Designing an antibody Fv against a Nocardia DUF7683 protein

The target is a DUF7683 domain-containing protein from Nocardia: MRLVVTVFDNASAGLVEEVDVTAVGHESAAELLGVPFENLVYVQPLNSEQVSEISRRTGIALTVDTDKRSYFLEGQAEFPGETWPPVDADE

The starting Fv, each chain numbered sequentially: VH: EVQLQQSGTVLARPGASVKMSCEASGYTLTYHYMHWLKKRPGQGLEWIGTIVAYDGFISYNQRFKGKAKLTAVTSTSTAYMELSSLTNEDSAVYYCTRGGKGGALPFLFGYWGQGTTLTVSS VL: DIQMTQTTSSLSASLGDRVTISCRASQDVLFFLTWYQQKPDGTVKLLIYYVTKSLSGVPSRFSGSGSGTDYSLTISNLEQEDVANYFCQQFLSPPPTFGGGTKLEIK

In silico complex, binder last:
Amino acid sequence: MRLVVTVFDNASAGLVEEVDVTAVGHESAAELLGVPFENLVYVQPLNSEQVSEISRRTGIALTVDTDKRSYFLEGQAEFPGETWPPVDADE
Amino acid sequence: EVQLQQSGTVLARPGASVKMSCEASGYTLTYHYMHWLKKRPGQGLEWIGTIVAYDGFISYNQRFKGKAKLTAVTSTSTAYMELSSLTNEDSAVYYCTRGGKGGALPFLFGYWGQGTTLTVSS
Amino acid sequence: DIQMTQTTSSLSASLGDRVTISCRASQDVLFFLTWYQQKPDGTVKLLIYYVTKSLSGVPSRFSGSGSGTDYSLTISNLEQEDVANYFCQQFLSPPPTFGGGTKLEIK
């Protein structure tokens, strides 16, 4: 399972960024969010402390500005042969 | 191109069972979410459940547990839904739909079959 | 479950008009709202997800907006091919749930 932080602009509602943070580890992510492991497949709101901690644990730069941005953790299935990010449904 | 071809119209009696099919082409059925939806006139669509043929994962809407059974046969690229103990409330159009973004966003219904009409009459 | 409501079941407008279709959720669905188009022949297209993100191939005259419990699909410069049923769907919380649809017609 891939873990992705999705970042939205609060004013425009636009998706700003998608960041692969799978390196945080699934058990580590569930513990940080205080949710059962099986709930990681659902959308999980992140607060500023949780975003900062994901950044710290992974070494991936995540700019935290919760006044202007909203952050979520999403679990994604990893299918064989699929690249990330996956292709949109657009044919 | 991605296509989902559903089986034809079904007329059934109360208490019977029906099994309808959704044949996928233009992609590998195994590596995508496959969903089933119910549409009755004057109502919004209802999500019935999801199957992933790759690992046998199945998830049902609580409202349809015991009513619907989802299966998939990868060798023929076909998903199936069986409805049991039919009543007039099961009369509807049923859609199969594939996830729109690979392993991401399972409830993003990207590709749709043409629908199968089920009529249950006493 | 989160209830999705489209109180306008049908809407008539003229070619070239700007049309807004509304969708209300029983609770905040944040950014996890999707719009679909079902043409008269029954074919369904995913138009917009994440409130505002259009799929490739969706005409630029379609736009999504909204927040909290109130969301809108706007079609600018209405064309004959836009005659369809438009419905919203939330995917914040399972089960995913759908609005009842708004049928758009040209008068």

All structures and binding outcomes here are computed predictions, not measurements.

1. Heavy-chain K101 forms a salt bridge with target D88, and light-chain L55 grazes target D90. What do heavy-chain K to R at position 101 and light-chain L to I at position 55 do to binding? Predicted binding is essentially unaltered. R101 bridges both E18 and D88 of the target, and I55 packs against D90, but the extra contacts bring no evident gain.

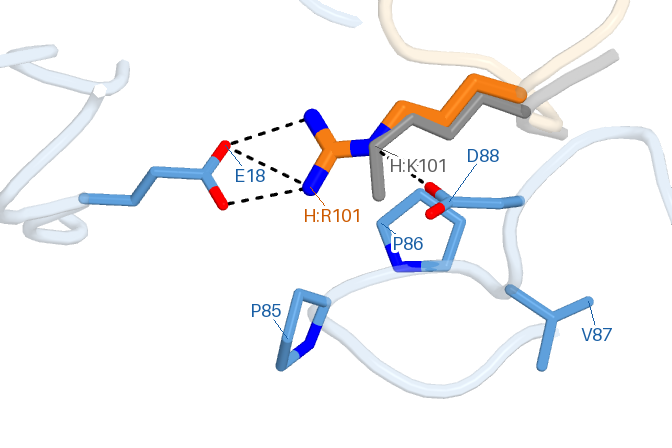
Heavy-chain K101R near target E18, P86 and D88, with the old side chain gray, the new one orange and target residues blue. Here and below, any dashes link polar atoms that lie close in one sampled model; the discussion ignores those that don't recur across predictions.

2. Light-chain K53 lightly touches target L15 and D88. Would K to L at position 53 bind better or worse than the parent sequence? Neither; the prediction is about the same. The leucine only brushes L15, and heavy-chain G100 loses its backbone hydrogen bond to target A89. The lysine's charge seems dispensable.

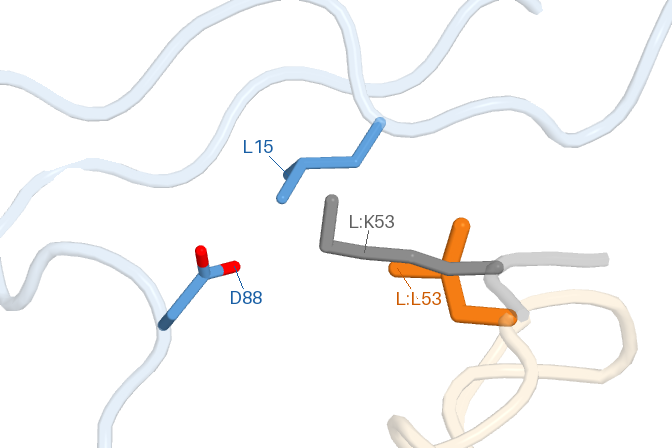
Light-chain K53L near target L15 and D88.

3. Heavy-chain G103 hydrogen-bonds through its backbone to target A77 and E82, while light-chain L55 grazes target D90. Which way does binding move with heavy-chain G to Y at position 103 and light-chain L to D at position 55? Neither way, as modelled. Both new residues lack steady contacts, and the pose shifts. Heavy-chain A104 takes over the bond to A77 and heavy-chain F107 meets target Y42, perhaps offsetting lost contacts with target D88 and A89.

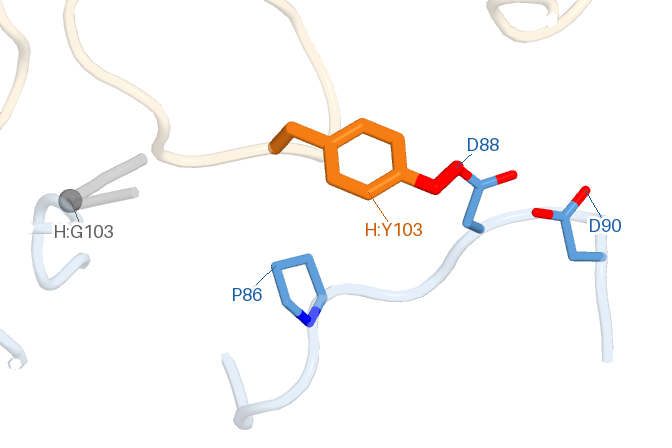
Heavy-chain G103Y near target P86, D88 and D90, with the old binder laid onto the new pose.

4. Light-chain Y50 rests on target F8 and L15 and hydrogen-bonds to E74; light-chain L92 packs against target V43. With Y to R at position 50 and L to S at position 92, is binding stronger or weaker? Far weaker, by prediction. No reliable pose emerges. Losing hydrophobic packing is a plausible cause, though neither mutation can be blamed individually.

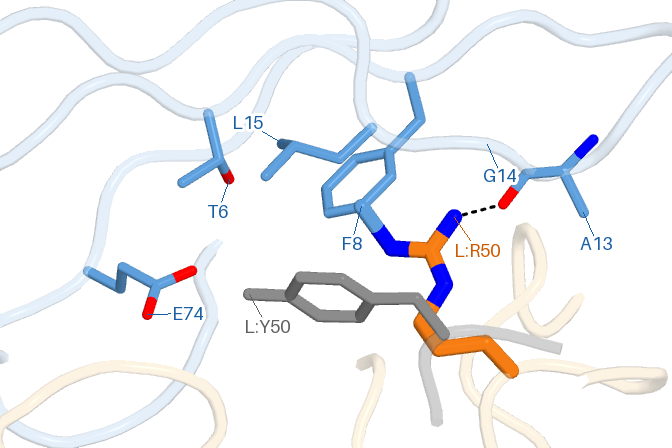
Light-chain Y50R near target F8, L15 and E74.

5. Light-chain F91 makes only glancing contact with target V43. Is F to R at position 91 a downgrade? No, it is a large predicted upgrade and becomes the parent sequence. R91 forms a salt bridge with target E74, so an underused ring gives way to a complementary charge, which probably explains the gain. The pose also shifts: heavy-chain H32 meets target F79 and heavy-chain Y33 and F57 meet target V41, while heavy-chain V52 and Y54 lose their packing.

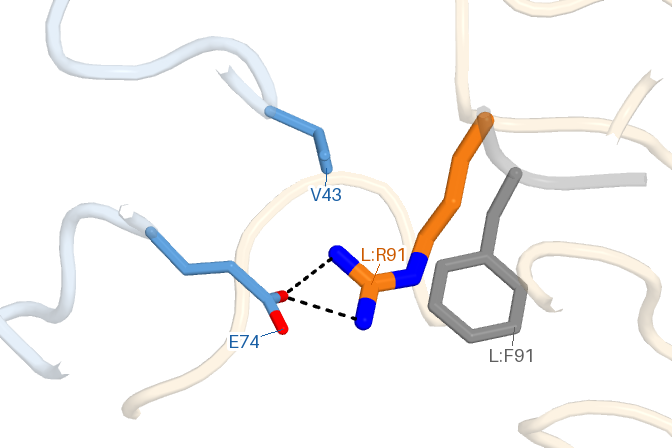
Light-chain F91R near target V43 and E74.

6. Light-chain S54 and S56 both brush target D88, and S56 also brushes A89. What is the effect of S to D at position 54 and S to E at position 56? Neutral, in the prediction. D54 has no steady contact, and E56 merely skims the target's acidic tail, probably too loosely for charge repulsion to matter much.

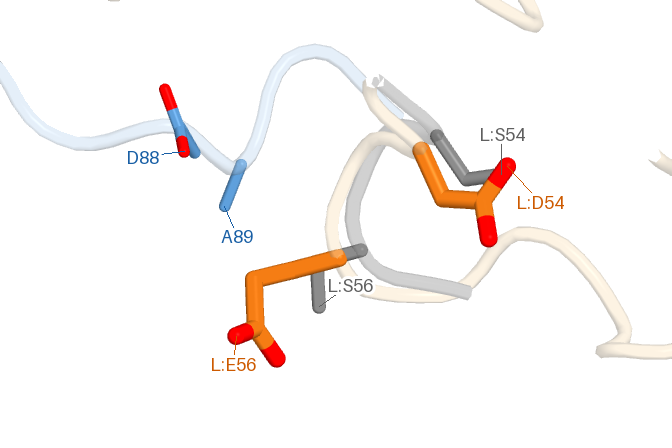
Light-chain S56E and S54D near target D88 and A89.

7. Heavy-chain G26 and D55 have no steady contact with the target. How does binding respond to G to S at position 26 and D to L at position 55? Predicted binding improves, and both mutations join the parent sequence. Neither new residue makes steady contact either. Light-chain S56 gains packing and a backbone hydrogen bond with target D88, while heavy-chain contacts with target E18 and D90 are lost. The contacts offer no clear explanation, though removing a negative charge may suit this acidic target.

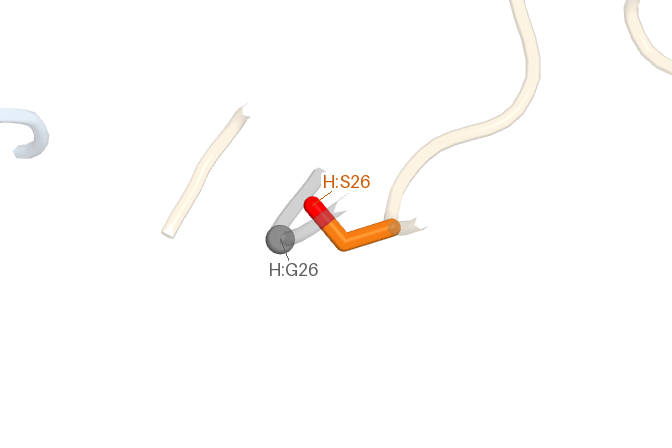
Heavy-chain G26S, with no target residue close enough to draw.

8. Heavy-chain V52 now lacks steady contact, and heavy-chain P106 grazes target V41, G75 and Q76. Would V to Y at position 52 with P to A at position 106 bind better or worse? About the same, as computed, so neither is adopted here. Y52 packs against target A77 and hydrogen-bonds to the E78 backbone, while A106 only brushes V41. A gain at one site may cancel a loss at the other.

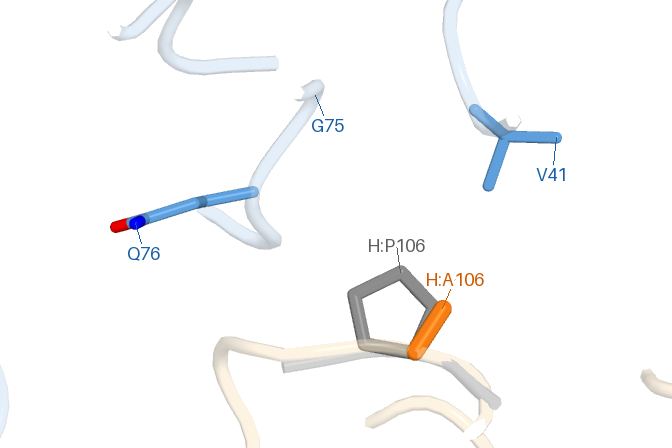
Heavy-chain P106A near target V41, G75 and Q76.

9. Heavy-chain K101 now lies against target P86 and D88. In which direction does K to S at position 101 move binding? Downward: predicted binding deteriorates. Serine makes no steady contact, and heavy-chain A104 also loses P86. Since arginine was tolerated earlier, this position probably needs length, positive charge or both.

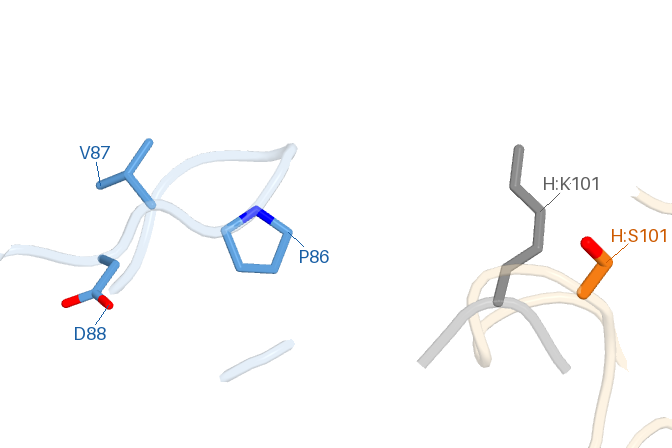
Heavy-chain K101S near target P86, V87 and D88.

10. Heavy-chain Y111 has no steady contact at this stage, whereas light-chain F32 packs against target F8, V43, F72 and E74. Do heavy-chain Y to F at position 111 and light-chain F to R at position 32 make binding stronger or weaker? Weaker, the prediction says. F111 grazes target D90. R32 keeps V43, hydrogen-bonds to target T6 and forms a salt bridge with E74, but gives up F8 and F72. Polar bonds may be poor compensation for that aromatic packing.

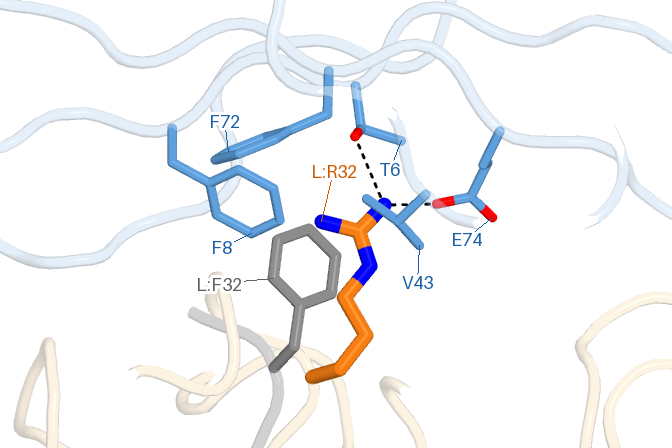
Light-chain F32R near target T6, F8, V43, F72 and E74.

11. Heavy-chain Y33 sits against target V41 and A77. Should Y to L at position 33 count as a downgrade? Yes, it is a predicted downgrade. Leucine keeps A77 but loses V41, and neighboring contacts rearrange. The longer aromatic side chain seems better able to span both residues.

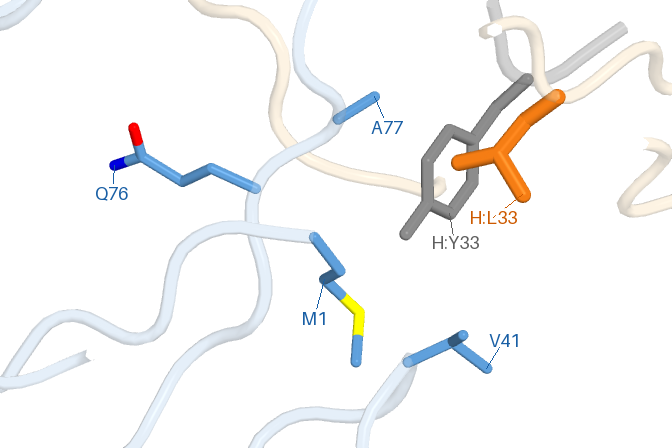
Heavy-chain Y33L near target M1, V41, Q76 and A77.

12. Heavy-chain H32 packs against target F79, and light-chain F32 against target F8, V43, F72 and E74. What is the effect of heavy-chain H to M at position 32 with light-chain F to R at position 32? Negative, as modelled. M32 has no steady contact, R32 again trades aromatic packing for polar bonds, and the pose shifts. Both variants carrying R32 also lose heavy-chain packing on target V41, which casts suspicion on the arginine without isolating it.

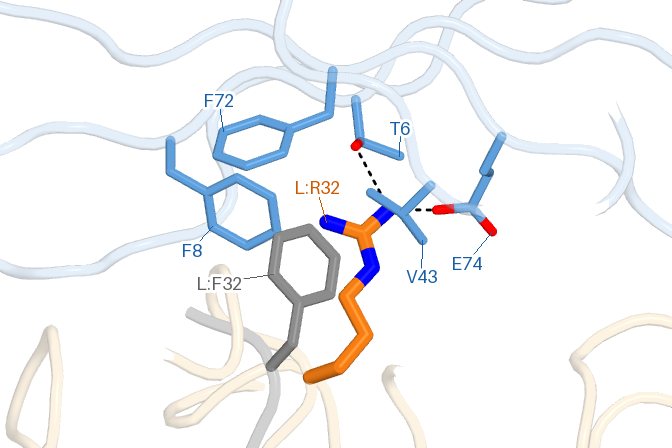
Light-chain F32R beside target T6, F8, V43, F72 and E74.

13. Heavy-chain H32 contacts target F79, and heavy-chain S59 hydrogen-bonds to target Y42. How do H to W at position 32 and S to V at position 59 affect binding? Predicted binding holds about level. W32 retains F79, and V59 replaces the hydrogen bond with packing against target E38, V41 and Y42. Ring for ring, and packing for a hydrogen bond, look like roughly even exchanges.

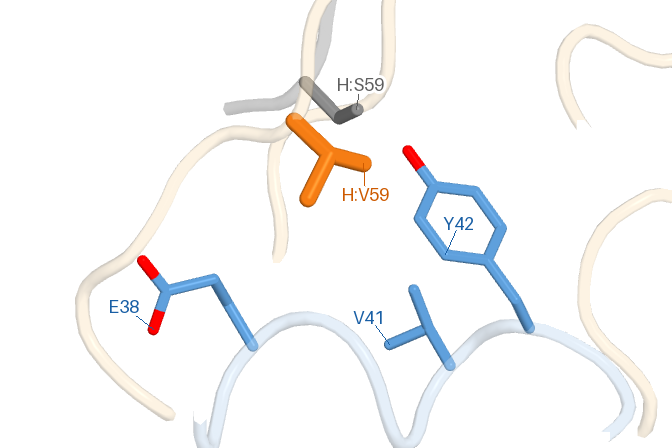
Heavy-chain S59V near target E38, V41 and Y42.

14. With heavy-chain H32 on target F79 and heavy-chain P106 skimming target V41, G75 and Q76, would H to N at position 32 plus P to A at position 106 bind better or worse? Worse than the parent sequence, by prediction. N32 hydrogen-bonds to the target's E78 backbone but leaves F79, A106 grazes V41 and G75, and the pose shifts. A106 appeared earlier in a neutral variant, so the missing ring is the likelier cause, though not a proven one.

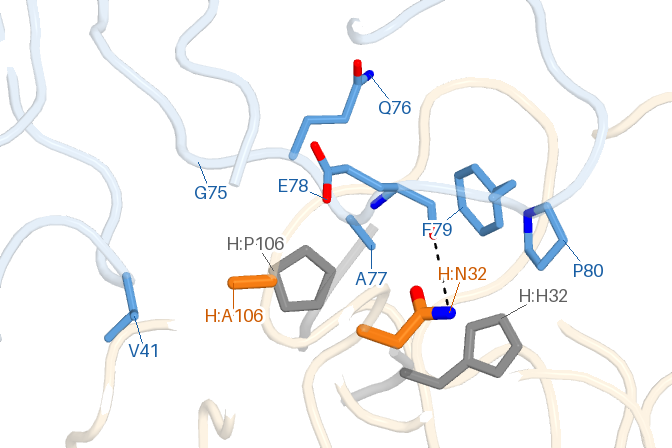
Heavy-chain H32N and P106A near target V41, G75, Q76, E78 and F79.

15. Heavy-chain V52 has no steady contact, while heavy-chain F57 packs against target E38 and V41. Where does binding go with V to Y at position 52 and F to I at position 57? Upward in the prediction, giving a new parent sequence. Y52 packs against target M1 and A77 and hydrogen-bonds to the E78 backbone. I57 adds target F37 to its contacts, and heavy-chain L55 now reaches M1 and F37. The three seem to form a hydrophobic patch together. Y52 gave no net gain alongside A106, so the credit belongs to the pair of mutations.

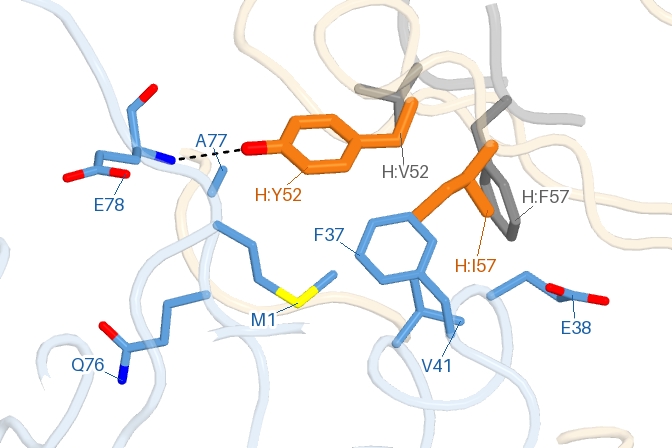
Heavy-chain F57I and V52Y near target M1, F37, E38, V41, A77 and E78.

16. Light-chain R91 forms its salt bridge with target E74. Does R to Y at position 91 make binding stronger or weaker? Weaker, as computed. Tyrosine packs against target V43 but loses the bridge. Both aromatic residues tried here trail arginine, suggesting that charge pairing matters more than bulk.

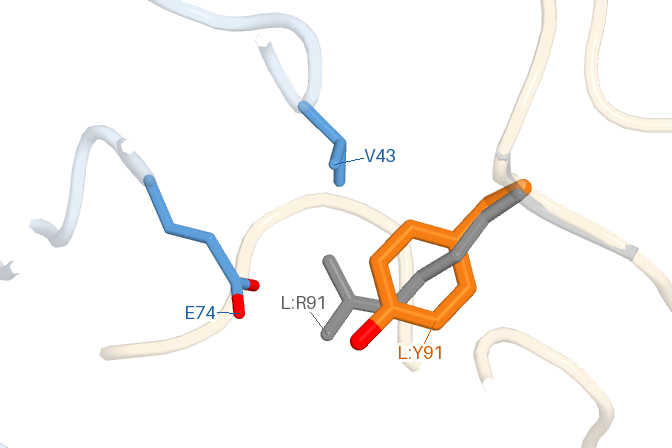
Light-chain R91Y near target V43 and E74.

The best design is variant 15, carrying light-chain F91R and heavy-chain G26S, V52Y, D55L and F57I. It has a confidently modelled interface and is predicted to bind far better than the start: VH: EVQLQQSGTVLARPGASVKMSCEASSYTLTYHYMHWLKKRPGQGLEWIGTIYAYLGIISYNQRFKGKAKLTAVTSTSTAYMELSSLTNEDSAVYYCTRGGKGGALPFLFGYWGQGTTLTVSS VL: DIQMTQTTSSLSASLGDRVTISCRASQDVLFFLTWYQQKPDGTVKLLIYYVTKSLSGVPSRFSGSGSGTDYSLTISNLEQEDVANYFCQQRLSPPPTFGGGTKLEIK

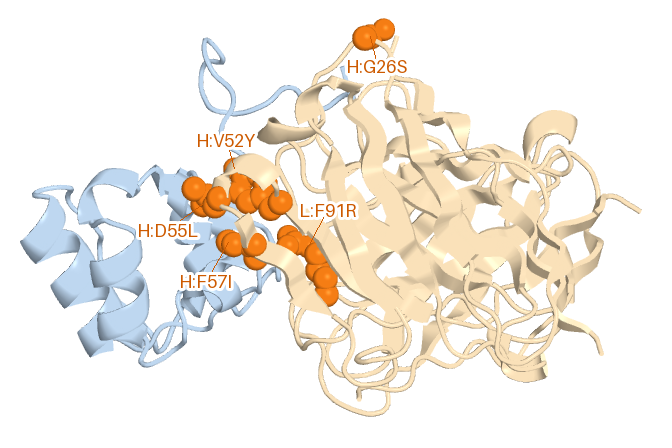
The final complex, with the target pale blue, the binder pale orange and side chains that differ from the start as orange spheres.

What does this target want from a binder? Most clearly, the predictions favor arginine at light-chain 91, paired with target E74. Around it they favor aromatic side chains at light-chain 31, 32 and 50, covering the target's hydrophobic surface at F8, L15, V43 and F72.

On the heavy chain, they favor a ring at 32 against target F79, tyrosine at 33 spanning target V41 and A77, and the combination of Y52, L55 and I57 over target M1, F37 and A77. Heavy-chain 101 does best with a long, basic side chain beside target P86 and D88, while light-chain 53 to 56 tolerate several substitutions.

The predictions argue against shortening heavy-chain 33 or 101 and against trading well-packed rings for polar bonds. Positive charge appears useful where it replaces a weak contact, as at light-chain 91, but every variant that put arginine in place of light-chain F32 or Y50 fared worse.